# Recognizing a YugN-like protein with a minibinder

A binder at this site had to satisfy exposed backbone groups, cover a nonpolar patch and compensate nearby acidic side chains for the water they would lose. The target was a YugN-like family protein from Thermoactinomycetaceae.

Target sequence: MNLNIKRVAGLVREYERIDHILRSQGFTCKKLSPPVYDIRLQDNISGRNYRLRIPTKSHNDHHVASPLLLQLGTPTIDRPRGNIPDSIIEAANQVLAEIVSYLLPNPPTLPSI

Starting minibinder: MKELVKFIAMGYNVVLELEEKDGKIFLLLVYSEKSGRYKLQLFKYIDGGKGAEALITIYLKDKKEAFEAYERLKKKYIN

In silico complex, binder last:
Amino acid sequence: MNLNIKRVAGLVREYERIDHILRSQGFTCKKLSPPVYDIRLQDNISGRNYRLRIPTKSHNDHHVASPLLLQLGTPTIDRPRGNIPDSIIEAANQVLAEIVSYLLPNPPTLPSI
Amino acid sequence: MKELVKFIAMGYNVVLELEEKDGKIFLLLVYSEKSGRYKLQLFKYIDGGKGAEALITIYLKDKKEAFEAYERLKKKYIN
């Protein structure tokens, strides 16, 4: 089972929106420049913890004051390389799908029906 | 258990179980009808209740297993 990152990497949204949504879902933000968000996923059987990390980068030129735009980078599962359980890969994909669904309402030219 | 629980459950999630202790932590079990998965999380309030940190996040496929895990965490952290 592979991590499905297609809809996350490259997504650009306002910093305040990304920060609000990810924090409300239980992510924490490292105080880095740029921000990195992470969440701990636990395997129910083994009790082992795995960290899903979502890096960002600034999408703004230095001339743009507000709003600050962030681009989401490629999600990774940190540190335990090699044998990540399928249950953790699936959990990470579910988390990522949920986040995308909450961020998607930046509709392209969707007419109001 | 403010707007955070409402926001966490918004979209595709149905709240099945929710328990709070001392206004400091809460245990939440939701079900996603779209994916057929249960999500069990233990949260700690941060930033004066404006946010929450997920101390534990578990995804489960089976209903019985999900409620058993909920009761196990409730006994350990809430009761």

The binder's fourth strand lay along the target strand spanning Ile39 to Gln42. Its third strand reached target Glu90 and Glu98 on one helix, while its first helix rested against target His20 and Ser24 on another. All structures were computer models, and the effects on binding were predicted from them rather than measured. Each candidate was made from, and compared with, the working design, the best up to that point.

## 1. Binder positions 12 and 32

What Tyr12→Pro and Ser32→Asn produced was tighter predicted binding. Loop residue Tyr12 had rested on target Ser101, whereas proline only grazed target Tyr102. On the second strand, Ser32 had lacked a stable partner, but the longer asparagine hydrogen-bonded to target Glu98. Binder Arg37 also settled against target Gln94.

Either the new bond or a stiffer loop could have helped, and both swaps entered the working design.

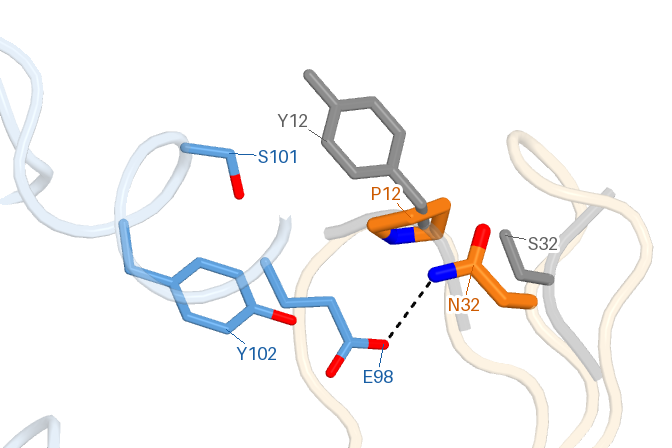
Tyr12→Pro and Ser32→Asn near target Glu98, Ser101 and Tyr102, with old side chains gray, new ones orange and target residues blue. Each close-up shows one of several predicted models, with close polar atoms joined by dashes; some don't hold up in repeat predictions, and the text doesn't count them.

## 2. Binder positions 35 and 54

The Ser35→Asn and Ala54→Met variant showed far poorer predicted binding and was set aside. Loop residue 35 went from brushing target Gln94 to hydrogen-bonding with it. On the fourth strand, Met54 still touched target Gly26 but lost alanine's backbone hydrogen bond to it. The bond from binder Gln41 to target Gln25 also disappeared, among others. Methionine may have been too bulky for a place where the backbones approached closely.

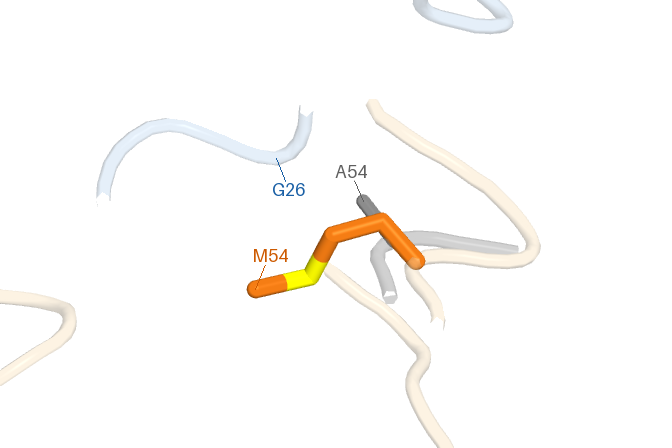
Ala54→Met beside target Gly26.

## 3. Binder positions 35 and 57

Ser35→Gln and Thr57→Tyr in the binder were expected to lower affinity sharply, and neither was kept. Gln35 hydrogen-bonded to the side chain and backbone of target Gln94, which serine had scarcely reached. On the fourth strand, Tyr57 retained threonine's contact with target Leu41 and backbone bond to Gln42, and spread onto target Ile39 and Val95.

Although binder Gln41 again lost its bond to target Gln25, these generally richer contacts did not explain so large a decline.

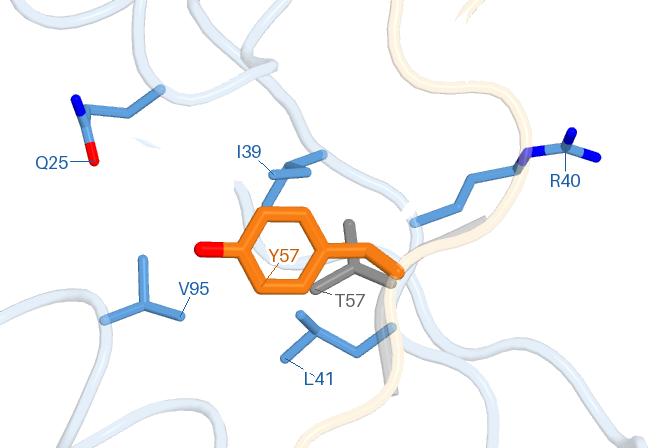
Thr57→Tyr among target Ile39, Arg40, Leu41 and Val95.

## 4. Binder positions 56 and 72

In the models, Ile56→Glu with Arg72→Pro appeared to compromise binding severely. Ile56, on the fourth strand, had lain against target Gln42, while glutamate only skimmed that area. In the second helix, proline removed arginine's hydrogen bond to target Asn44, and binder Glu65 lost the same partner.

Proline lacks the amide hydrogen that a helix needs, so distortion of the fold may have compounded the lost packing. The working design stood.

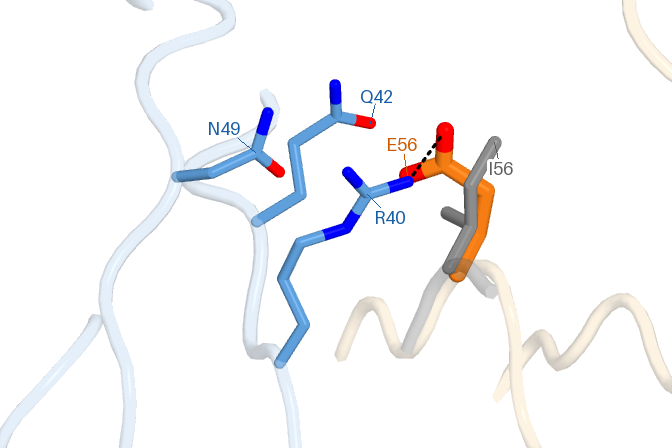
Ile56→Glu near target Arg40, Gln42 and Asn49.

## 5. Binder positions 37 and 39

The double substitution Arg37→Gly and Lys39→Tyr reduced predicted affinity and was dropped. These third-strand residues had formed salt bridges, Arg37 with target Glu90 and Lys39 with target Glu98. Glycine made no lasting contact, and tyrosine bonded instead to the target backbone at Gln94 and Val95. Binder Tyr59 also let go of target Val95 and Glu98. Neutral hydrogen bonds apparently did not make up for the charge pairing along this acidic helix.

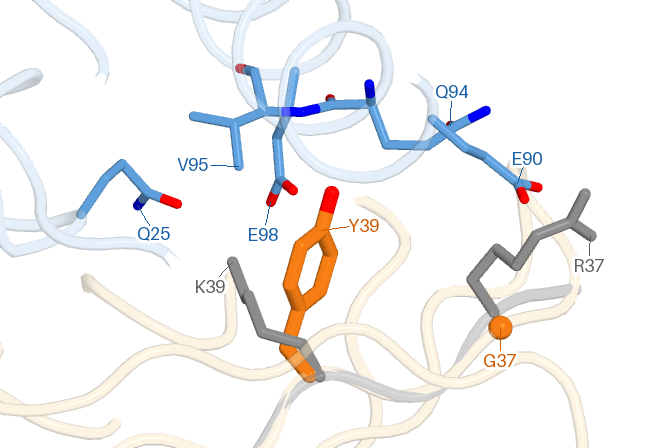
Arg37→Gly and Lys39→Tyr facing target Glu90, Gln94, Val95 and Glu98.

## 6. Binder positions 37 and 39

What Arg37→Met and Lys39→Thr produced was much weaker predicted binding. Methionine preserved arginine's packing against target Gln94 but could not pair with Glu90. The short threonine reached neither of lysine's target partners, Gln25 and Glu98. Binder Ala54, Tyr59 and Glu65 lost hydrogen bonds too, suggesting a disturbance that spread beyond the missing salt bridges. Neither swap was retained.

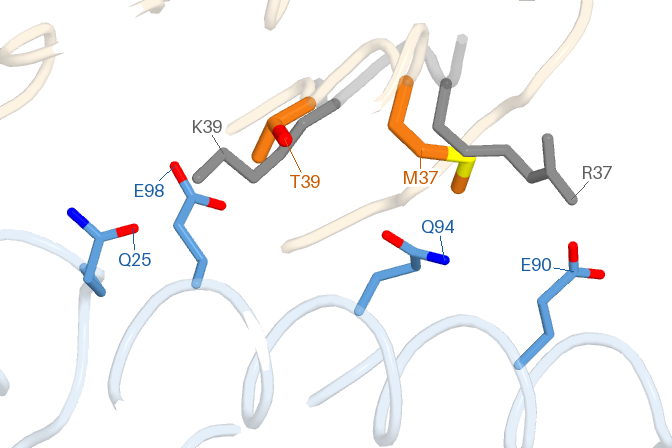
Arg37→Met and Lys39→Thr with target Gln25, Glu90, Gln94 and Glu98.

## 7. Binder positions 32 and 39

The Asn32→Ser and Lys39→Arg variant showed poorer computed binding and was not adopted. Arginine reproduced lysine's hydrogen bond to target Gln25 and salt bridge to target Glu98. Returning to serine, however, removed the bond from position 32 to that glutamate, and binder Glu65 parted from target Asn44. The loss of asparagine was a plausible cause, though a cost from the larger arginine could not be excluded.

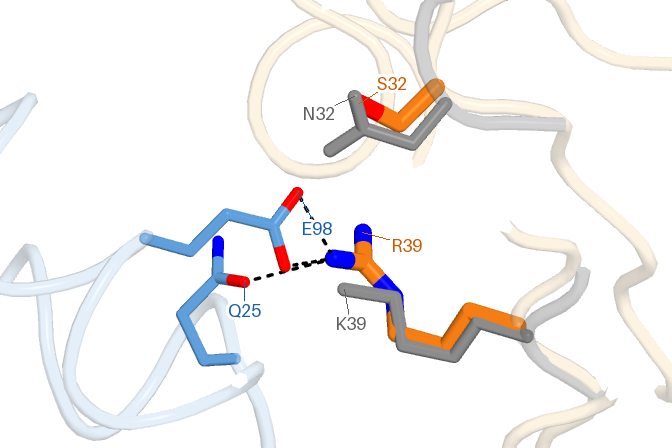
Asn32→Ser and Lys39→Arg near target Gln25 and Glu98.

## 8. Binder position 61

Lys61→Ala in the binder was expected to leave affinity essentially intact. This loop lysine had formed a salt bridge with target Glu90, and alanine offered nothing in its place. Exposed ion pairs often contribute little because water solvates the separated charges well, and binder Arg37 already engaged the same glutamate. The working design kept its lysine.

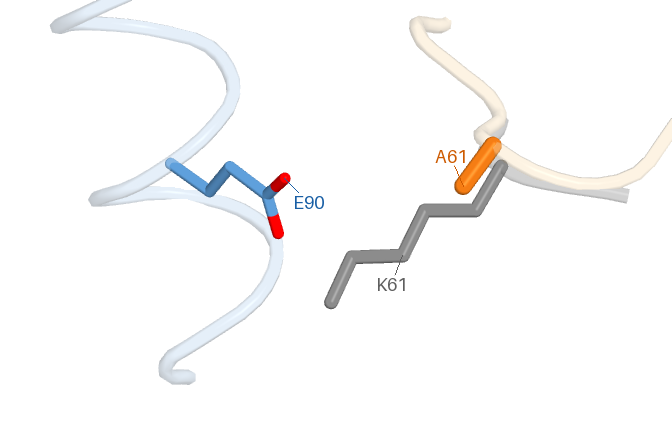
Lys61→Ala beside target Glu90.

## 9. Binder position 41

By the calculations, Gln41→Trp appeared to be neutral. The third-strand glutamine had hydrogen-bonded to the backbone of target Gln25, whereas the indole lay across target Gln25 and Gly26. Binder Asp47 and Ala52 gained polar contacts with target Arg23, while binder Phe7, Met10 and Lys39 gave up contacts elsewhere. Gains and losses seemingly cancelled, and Gln41 stayed.

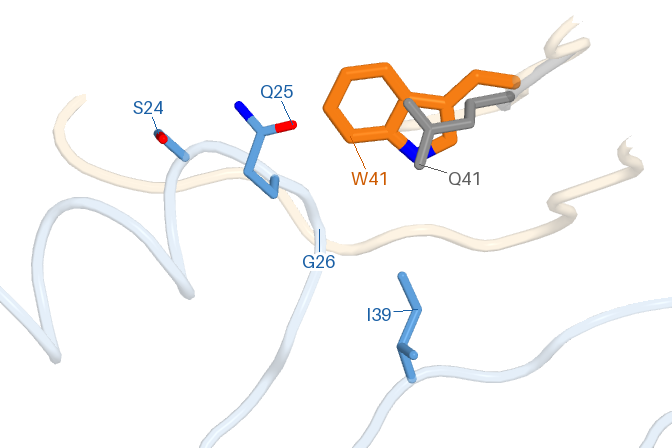
Gln41→Trp with target Ser24, Gln25, Gly26 and Ile39.

## 10. Binder positions 59 and 61

The paired substitution Tyr59→Phe and Lys61→Asn reduced modelled affinity and was discarded. On the fourth strand, phenylalanine covered target Ala91, Gln94 and Val95 as tyrosine had, but lacked the hydroxyl that bonded to target Glu98. Asn61 replaced the salt bridge to target Glu90 with a glancing contact. Since removing Lys61 alone had been tolerated, the change at 59 was the likelier cause, although it was not isolated.

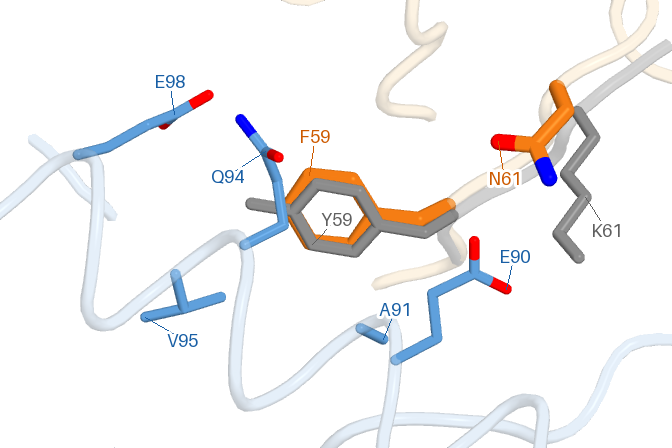
Tyr59→Phe and Lys61→Asn along target Glu90, Ala91, Gln94, Val95 and Glu98.

## 11. Binder positions 8 and 37

What Ile8→Ser and Arg37→Tyr produced was tighter computed binding, and both joined the working design. Tyr37 exchanged the salt bridge with target Glu90 for a hydrogen bond and still leaned on target Gln94. In the first helix, Ser8 made only light contacts, without Ile8's backbone bond to target Gln25. Binder Asn13 replaced Asn32 as a partner of target Glu98, and binder Leu55 gained a backbone bond to target Arg40, while binder Lys61 and Glu65 lost polar contacts.

Unlike glycine or methionine, tyrosine offered both a broad surface and a polar tip, which may have mattered more than charge at 37. The credit nevertheless belonged to the pair.

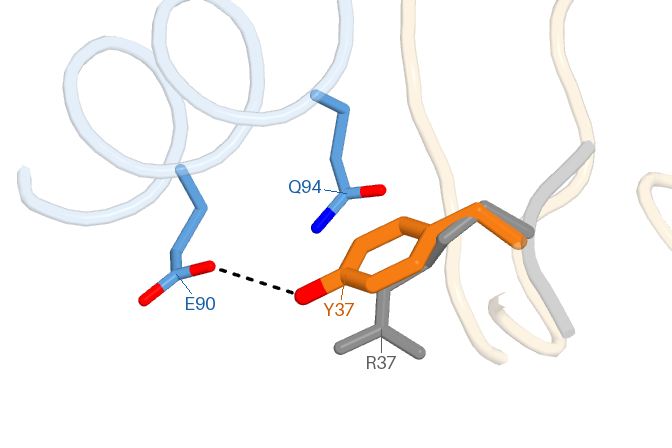
Arg37→Tyr against target Glu90 and Gln94.

## 12. Binder positions 8 and 59

The Ser8→Ile and Tyr59→Phe variant showed poorer predicted binding and was not carried forward. Position 8 remained marginally in contact, and Phe59 covered the same patch as Tyr59, which by now had no steady bond to target Glu98. The clearer change was along the fourth strand, where binder Leu55 and Thr57 lost backbone bonds to target Arg40. Looser strand pairing was a possible reason, but it could not be assigned to either swap.

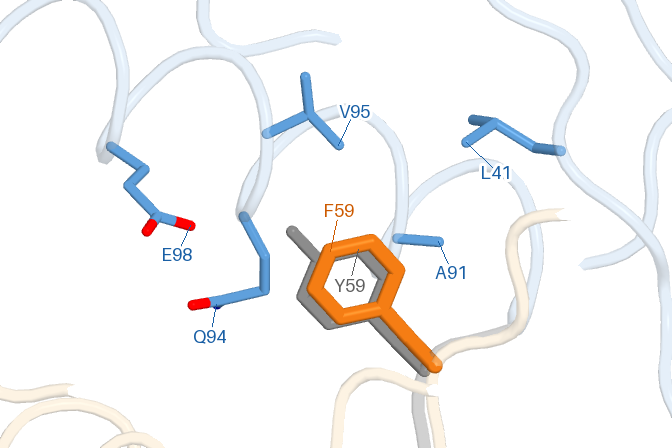
Tyr59→Phe among target Leu41, Ala91, Gln94, Val95 and Glu98.

## 13. Binder position 57

Thr57→Ala in the binder was expected to lower affinity. Threonine had paired its backbone with target Arg40 and Gln42 while nestling against Leu41 between them. Alanine kept only the Gln42 bond, and a new bond from binder Ser8 to the backbone of target Ser24 did not compensate.

Beta-branched side chains favor extended strands, so threonine probably supplied both packing and the geometry for pairing. It was retained.

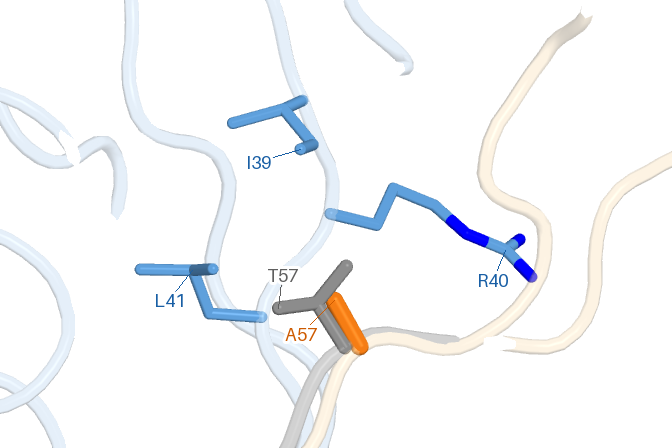
Thr57→Ala opposite target Ile39, Arg40 and Leu41.

## 14. Binder position 59

In the models, Tyr59→Ser appeared to be roughly neutral. Serine still touched target Ala91 but no longer reached Gln94 or Val95 on the same helix. That so much side chain could be removed suggested that the ring brought little net benefit, despite its contacts. Tyrosine remained in the working design.

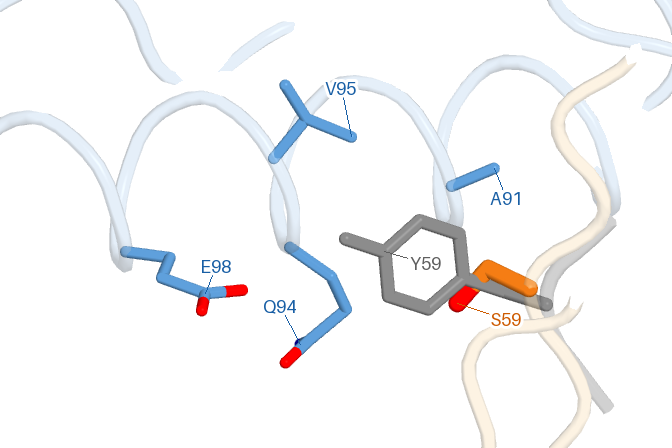
Tyr59→Ser near target Ala91, Gln94, Val95 and Glu98.

## 15. Binder position 46

The Ile46→Phe substitution was about neutral with respect to predicted affinity. On the third strand, isoleucine had only brushed target Arg23, and phenylalanine found no consistent partner. Binder Leu55 lost its backbone bond to target Arg40 without evident cost. Extra nonpolar surface presumably had nothing to cover at this rim, and the swap was left out.

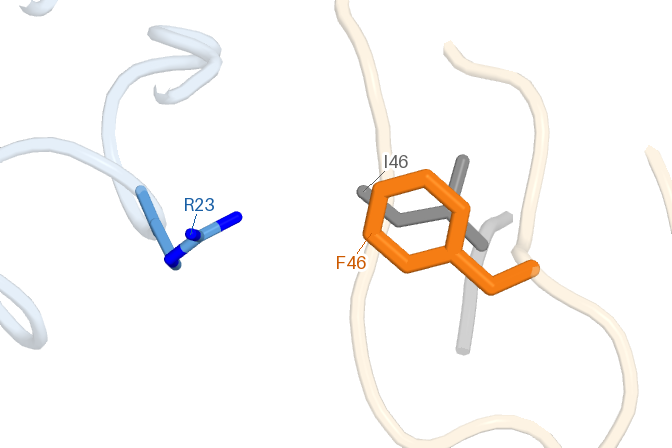
Ile46→Phe near target Arg23.

## 16. Binder position 72

What Arg72→Lys produced was essentially unaltered predicted binding, so arginine stayed. Lysine lost the hydrogen bond to target Asn44 but preserved the charge and suited a helix. That bond therefore seemed dispensable, and the steep decline of candidate 4 more likely arose from proline itself, from Glu56, or from both.

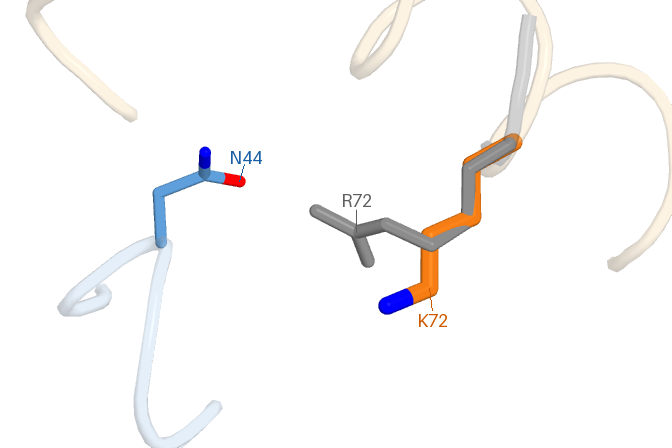
Arg72→Lys beside target Asn44.

## 17. Binder position 59

The Tyr59→Ile variant showed better predicted binding and became the working design. Isoleucine met the same target residues as tyrosine, Ala91, Gln94 and Val95, while binder Leu55 lost its backbone bond to target Arg40. The contacts alone thus did not explain the gain. A compact, strand-favoring aliphatic group may have fitted this helical surface better than an aromatic ring while covering more of it than serine.

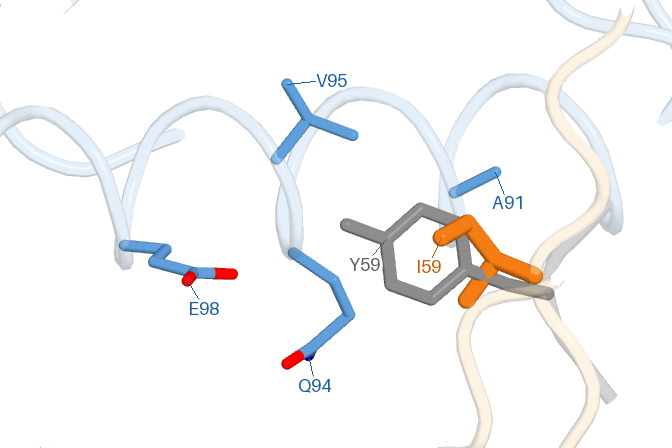
Tyr59→Ile with target Ala91, Gln94, Val95 and Glu98.

## The resulting design

Candidate 17 ranked highest in the series, with far better predicted binding than the start and a confidently modelled interface. It carried Ile8→Ser, Tyr12→Pro, Ser32→Asn, Arg37→Tyr and Tyr59→Ile.

Final sequence: MKELVKFSAMGPNVVLELEEKDGKIFLLLVYNEKSGYYKLQLFKYIDGGKGAEALITIILKDKKEAFEAYERLKKKYIN

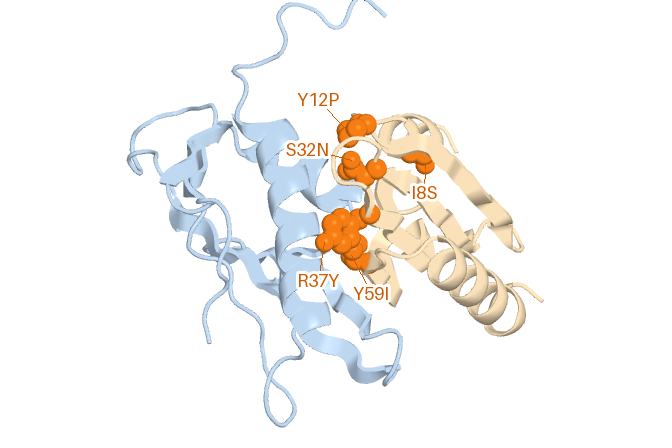
The final complex, with the target pale blue, the binder pale orange and side chains that differ from the start as orange spheres.

## What the site asked of a binder

The predictions favored a closely paired fourth strand bearing small or beta-branched side chains: Ala54 against target Gly26, Ile56 on target Gln42, Thr57 on target Leu41, and Ile59 over target Ala91 and Val95. Single swaps supported the choices at 57 and 59, while those at 54 and 56 rested on paired swaps.

Along the target's acidic helix, the predictions favored polar partners. Binder Lys39 paired with target Glu98, supported by an asparagine at binder position 13 or 32, and every candidate that replaced this lysine fared worse, though always with a second swap. Binder position 37 did best with a side chain that both covered target Gln94 and bonded to target Glu90. Tyr37 was favored together with Ser8, as Asn32 was with Pro12.

Binder positions 41, 46, 61 and 72 each tolerated the single swap tried there. The changes to avoid, as far as the predictions could separate them, were bulk at 54 or 57, truncation at 57, an acid at 56, phenylalanine at 59, proline in the second helix, and removal of both positive charges at 37 and 39.